The starting design is a 125-residue nanobody that rests against a largely helical surface of its target, a DUF3791 domain-containing protein from Bacteroidales.

Target sequence: MDKEIHNKVEYVVAIISEFAKAKHLTQSQAFRYLRRFKGISLINLHYNIMHTLRMEDVLDDLTAYCRRQGGAIA

Starting nanobody: EVQLVESGGGVVQPGGSLRLSCAASGFTVSSSVMYWYRQAAGIERELIAAIRIDGITNYVDSVKGRFTISRDNSENTMYLQMNSLRAEDTGLYYCARSTPGSNTVLVPISEIDSWGQGTLVTVSS

Residues are numbered sequentially along each chain, without an antibody scheme. All structures and effects on binding are computed estimates, untested by experiment.

The binder's CDR3 loop sets Leu106 among target residues Leu42, His46, Met50, Leu53, Val58 and Asp61, while its backbone hydrogen-bonds to that same His46 and Asp61. Further along the loop, Pro108 and Glu111 lie against target Tyr65, and Glu111 forms a salt bridge with target Arg68. In CDR2, Arg52 pairs with target Asp61, and Asn58 hydrogen-bonds to the backbone of target Thr52. From the framework, Leu47 and Val60 cover target Ile49, and the binder's own Asp61 hydrogen-bonds to target His51.

Each design is compared with the parent sequence, meaning the best so far, and only an improvement is carried forward.

The first design, with T104N and L106I in CDR3, is predicted to leave the binder about as able to bind the target. Asn104 only grazes target Asp61, and Ile106 keeps the backbone hydrogen bond but loses the leucine's packing. Binder Pro108 gains contact with target Leu42, though the contacts do not really explain why the losses cost so little.

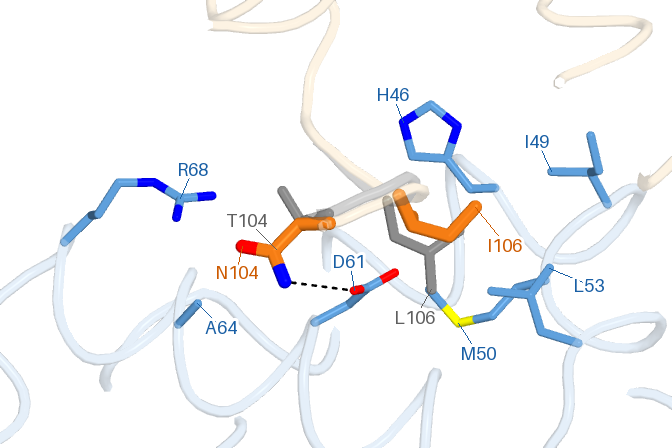
T104N and L106I near target His46, Met50 and Asp61, with old side chains gray, new ones orange and target residues blue. Only one of the repeated predictions is pictured each time, with dashes for its possible hydrogen bonds; only those that persist from model to model count as bonds in the text.

If we introduce N58S in CDR2 with V107T and E111Y in CDR3, we can expect looser binding. The shorter Ser58 no longer reaches target Leu53 or the Thr52 backbone. Tyr111 trades the salt bridge with target Arg68 for a hydrogen bond to Gln69. Either loss could matter, as could the added polarity of Thr107.

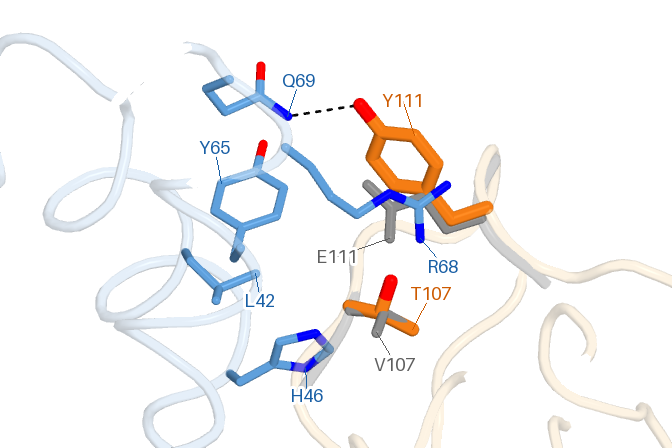
V107T and E111Y beside target His46, Tyr65, Arg68 and Gln69.

The computed affinity of the L106Y variant, set against the parent sequence, comes out far behind. The model finds no reliable placement for the binder. Leucine is closely surrounded by target side chains, so a larger ring with a polar tip probably cannot fit.

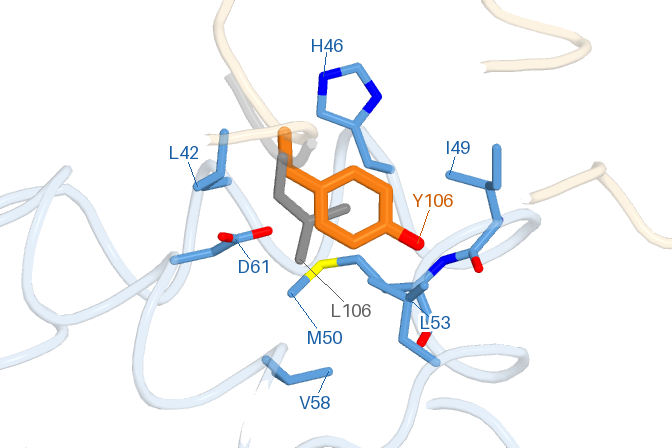
L106Y among target Leu42, His46, Met50, Leu53 and Val58.

Following P108A in CDR3, the complex is predicted to be more stable. Alanine touches target Tyr65 as proline did, while the salt bridge from binder Arg52 to target Asp61 and the contact of binder Leu106 with target Leu42 disappear. The contacts therefore do not explain the gain, but removing the proline ring may let the loop settle more comfortably. P108A joins the parent sequence.

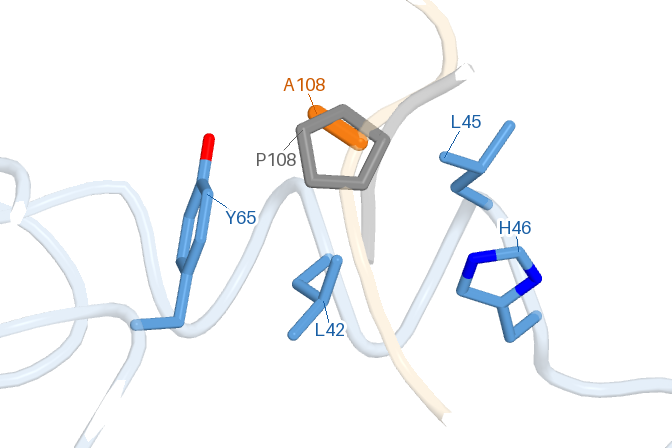
P108A beside target Leu42, Leu45, His46 and Tyr65.

Combining Y59R in CDR2 with T104R and A108L in CDR3 is expected to leave the binder far less able to bind. Arg104 gains a salt bridge with target Asp61 but also approaches the positive Arg68, and binder Glu111 stops packing against target Tyr65 and Arg68. Charge repulsion or crowding by Leu108 could be responsible, while Arg59 stays at the fringe. A new salt bridge evidently does not guarantee a better design.

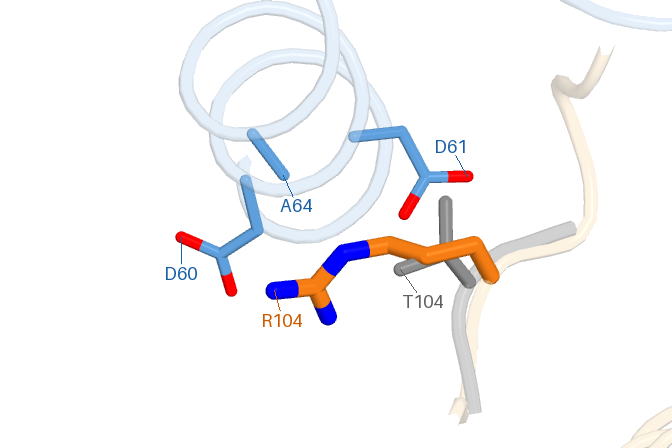
T104R near target Asp60, Asp61 and Ala64.

With N58R and Y59I in CDR2 and E111I in CDR3, we see much looser binding in the model. No dependable bound arrangement emerges. The substitutions remove both the asparagine that hydrogen-bonds to target Thr52 and the glutamate that pairs with target Arg68, plausibly costing two polar anchors at once.

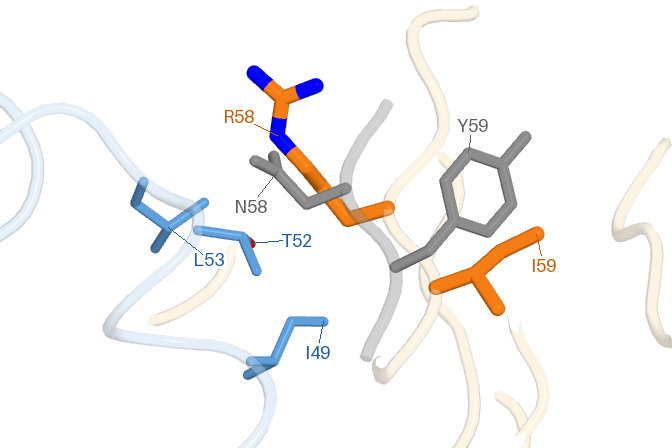
N58R and Y59I beside target Ile49, Thr52 and Leu53.

For Y59R, L106D and V107I together, predicted affinity falls far behind that of the parent sequence. The binder cannot be placed with confidence. Asp106 is the natural suspect, since it would bury a negative charge in a mostly nonpolar pocket next to target Asp61, but this design does not isolate it.

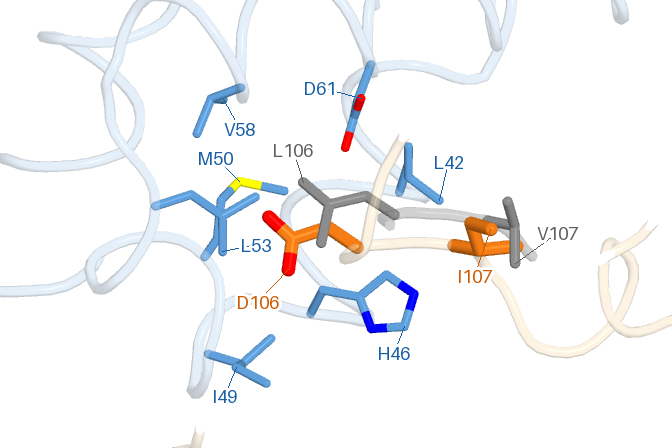
L106D and V107I, laid onto the earlier design's pose, near target His46, Met50 and Asp61.

Following L106Y alone, now in the Ala108 background, the modelled complex is far less stable. Again no convincing pose replaces the leucine's fit against target His46, Met50 and Leu53. Removing the nearby proline apparently makes no room for tyrosine.

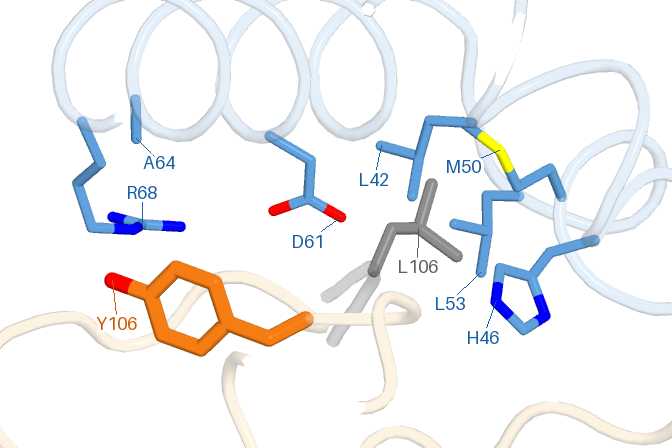
L106Y near target His46, Met50, Leu53 and Asp61.

The Y59R and V107T pair is predicted to leave the binder less able to bind. Arg59 remains peripheral, Thr107 adds a hydrogen bond to target Arg68, and binder Arg52 recovers its salt bridge. These gains do not account for the decline. Both substitutions have appeared in other weakened designs, but neither has been examined alone.

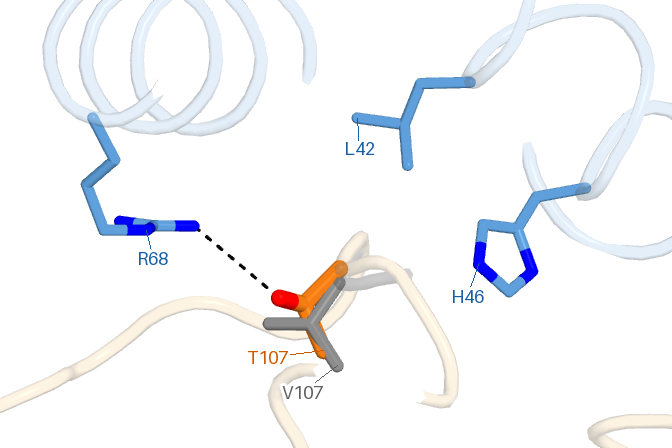
V107T beside target Leu42, His46 and Arg68.

If we introduce P100I, T104Y and V107I, all in CDR3, the prediction is tighter binding. Ile100 reaches target Arg68, whereas proline made no lasting contact, and binder Glu111 gives up its packing there. Tyr104 extends across target Asp61 to Ala64, and Ile107 preserves the backbone hydrogen bond to target His46. Larger uncharged side chains seem to cover this helical surface better, although the credit belongs to the group. All three enter the parent sequence.

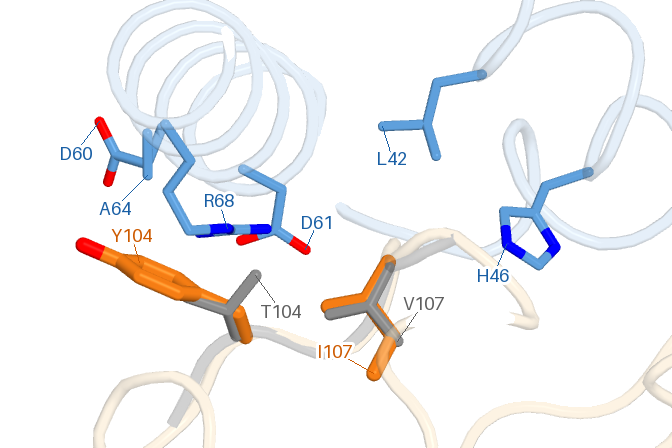
T104Y and V107I near target His46, Asp61, Ala64 and Arg68.

The computed affinity of the design with Y104L and I107P comes out far behind. Leu104 still touches target Asp61 and Ala64, and Pro107 keeps the backbone hydrogen bond. Elsewhere, however, binder Leu47 leaves target His46 and binder Leu106 leaves target Val58. Proline may constrain the loop unfavorably, or the missing aromatic ring may matter.

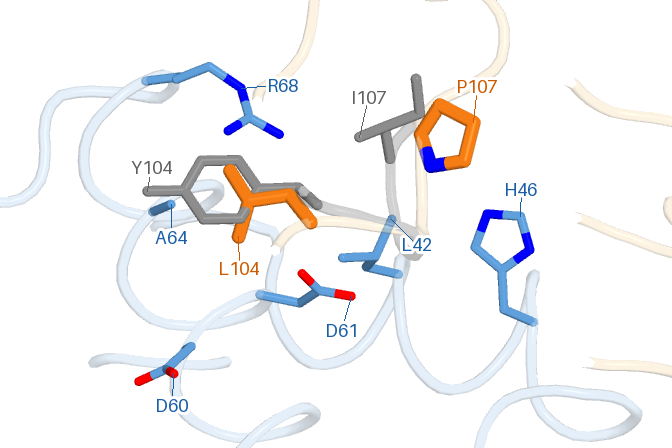
Y104L and I107P near target His46, Asp61 and Ala64.

After Y59D in CDR2 and L106R in CDR3, the complex is expected to be much less stable. There is no trustworthy pose to inspect. Arginine might seem a partner for target Asp61, but its long, charged side chain probably suits the neighboring Met50, Leu53 and Val58 poorly. The contribution of binder Asp59 is unknown.

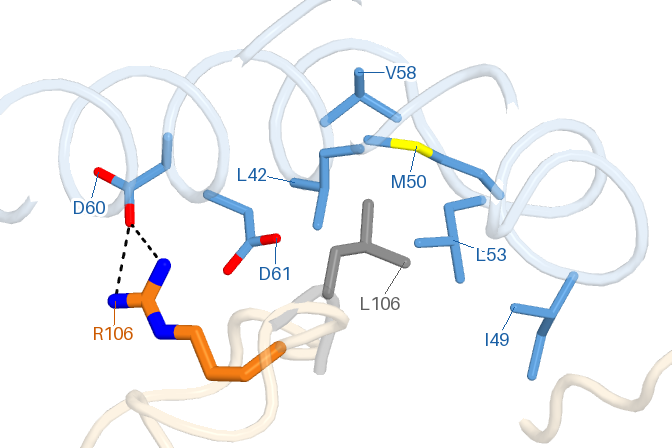
L106R among target Met50, Leu53, Val58 and Asp61.

The CDR2 substitutions I53R and I56R are predicted to leave the binder better able to bind. Neither isoleucine touched the target consistently. Arg56 now forms a salt bridge with target Asp57, which may outweigh its proximity to the positive target Arg54. Arg53 makes no regular contact, so any contribution from it is presumably indirect. Both arginines are carried forward.

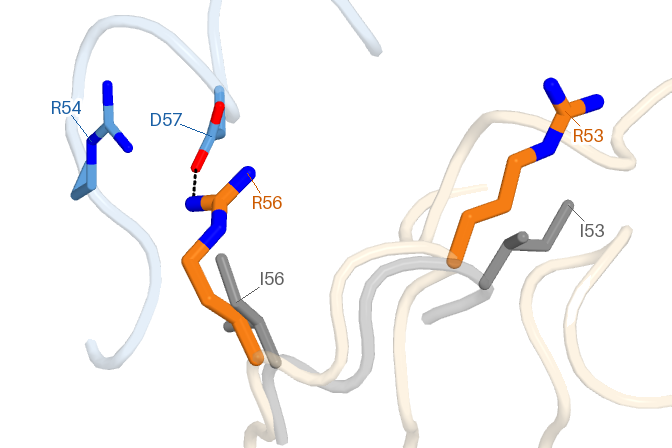
I53R and I56R with target Arg54 and Asp57.

When we make R56K and L106F, we see far looser binding in the model. Lys56 loses the salt bridge to target Asp57 yet remains near target Arg54, keeping the repulsion without the attraction. Phe106 retains the leucine's contacts and adds target Leu42 and Ile49, but in a confined site extra contact may mean crowding. Either substitution could drive the result.

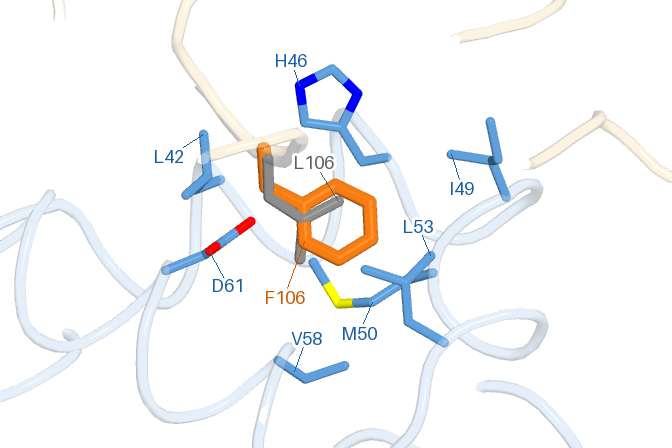
L106F among target Leu42, His46, Ile49, Met50 and Leu53.

With A108F and E111I in CDR3, predicted affinity trails the parent sequence by a wide margin. Phe108 meets target Leu42 instead of Tyr65, and Ile111 loses both the contact with target Tyr65 and the salt bridge to Arg68. Binder Leu106 also slips away from target His46 and Val58, suggesting that the disturbance spreads into the central pocket.

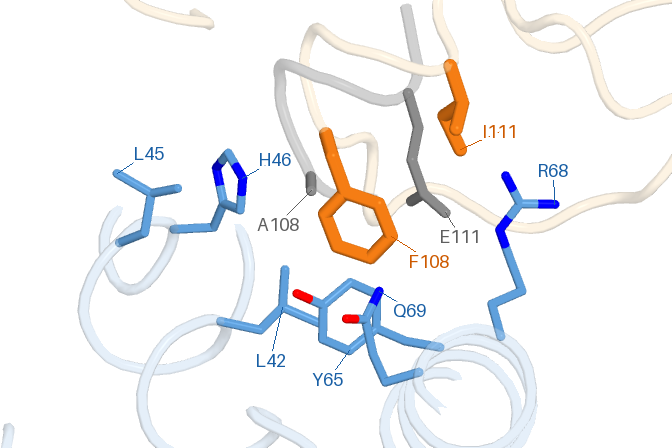
A108F and E111I near target Leu42, Tyr65 and Arg68.

Following Y104R and L106H, the computed complex is far less stable. The binder adopts no clear position. Histidine would bring a polar ring into the leucine's pocket, and arginine at binder position 104 has already been seen close to target Arg68, so both are plausible liabilities.

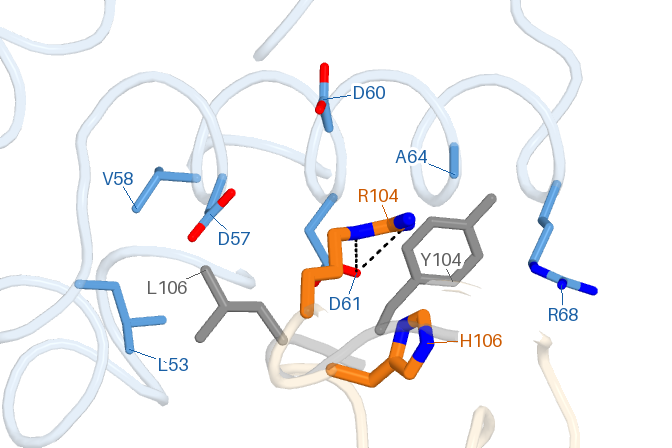
Y104R and L106H near target Leu53, Val58, Asp61 and Arg68.

The single substitution L106V is expected to leave the binder much less able to bind. Valine keeps the backbone hydrogen bond and touches target Leu42, but no longer reaches Leu53 or Val58. The hydrogen bond from binder Asp61 to target His51 also goes. Nonpolar character alone thus seems insufficient, and side-chain size probably matters too.

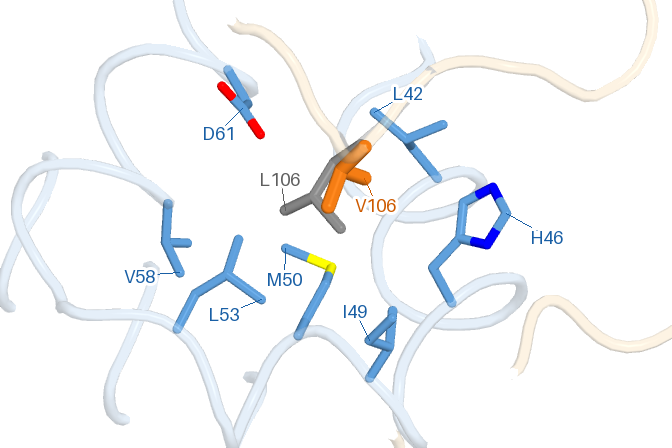
L106V among target Leu42, His46, Met50, Leu53 and Val58.

If we introduce E111Y alone, the prediction is much looser binding. The model no longer settles on a bound arrangement. Tyrosine cannot reproduce the salt bridge with target Arg68, and since every design that replaces Glu111 fares worse, that charge pair is probably important.

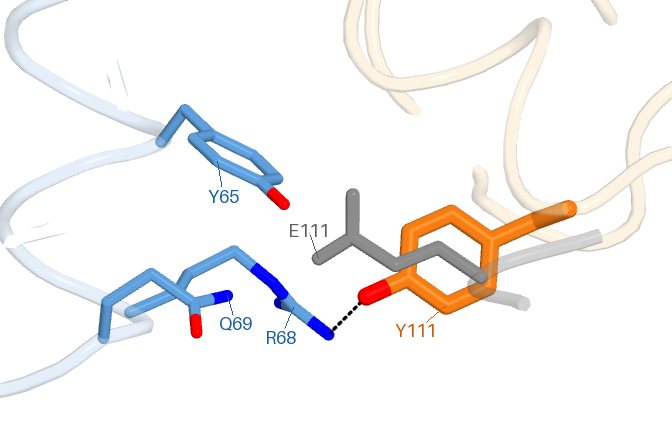
E111Y beside target Tyr65, Arg68 and Gln69.

The best design overall carries I53R, I56R, P100I, T104Y, V107I and P108A. It is predicted to bind far better than the starting nanobody, and its interface is modelled with confidence.

Final sequence: EVQLVESGGGVVQPGGSLRLSCAASGFTVSSSVMYWYRQAAGIERELIAAIRRDGRTNYVDSVKGRFTISRDNSENTMYLQMNSLRAEDTGLYYCARSTIGSNYVLIAISEIDSWGQGTLVTVSS

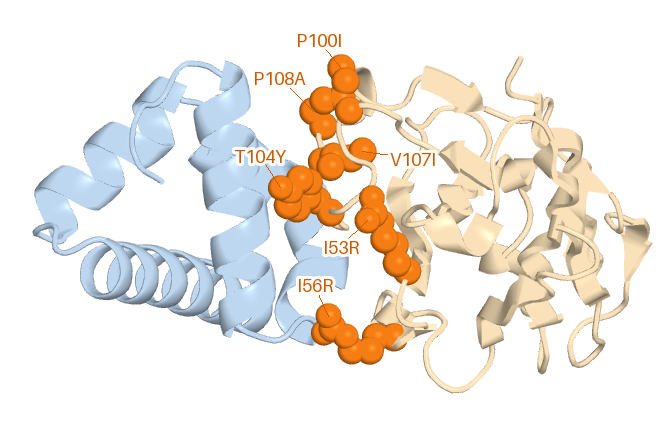
The final complex, with the target pale blue, the binder pale orange and side chains that differ from the start as orange spheres.

For this target, the predictions favor a medium-sized aliphatic side chain at binder position 106, with leucine fitting among target His46, Met50, Leu53 and Val58 and the CDR3 backbone hydrogen-bonding to target His46 and Asp61. Isoleucine is tolerated there in the one design that pairs it with T104N. Around this center, the predictions prefer a small alanine at 108 and the combination of Ile100, Tyr104 and Ile107.

Toward the edges, they favor complementary polar groups: binder Glu111 opposite target Arg68, binder Arg52 and Arg56 opposite target Asp57, and binder Asn58 at target Thr52. The framework contacts with target Ile49 and His51 remain in place. The clearest things to avoid are tyrosine or valine at 106 and tyrosine at 111, each predicted to be damaging alone. Combined substitutions also argue, less directly, against charged or other aromatic residues at 106, bulky residues at 108, arginine at 104, threonine or proline at 107, and replacing Asn58 or Tyr59.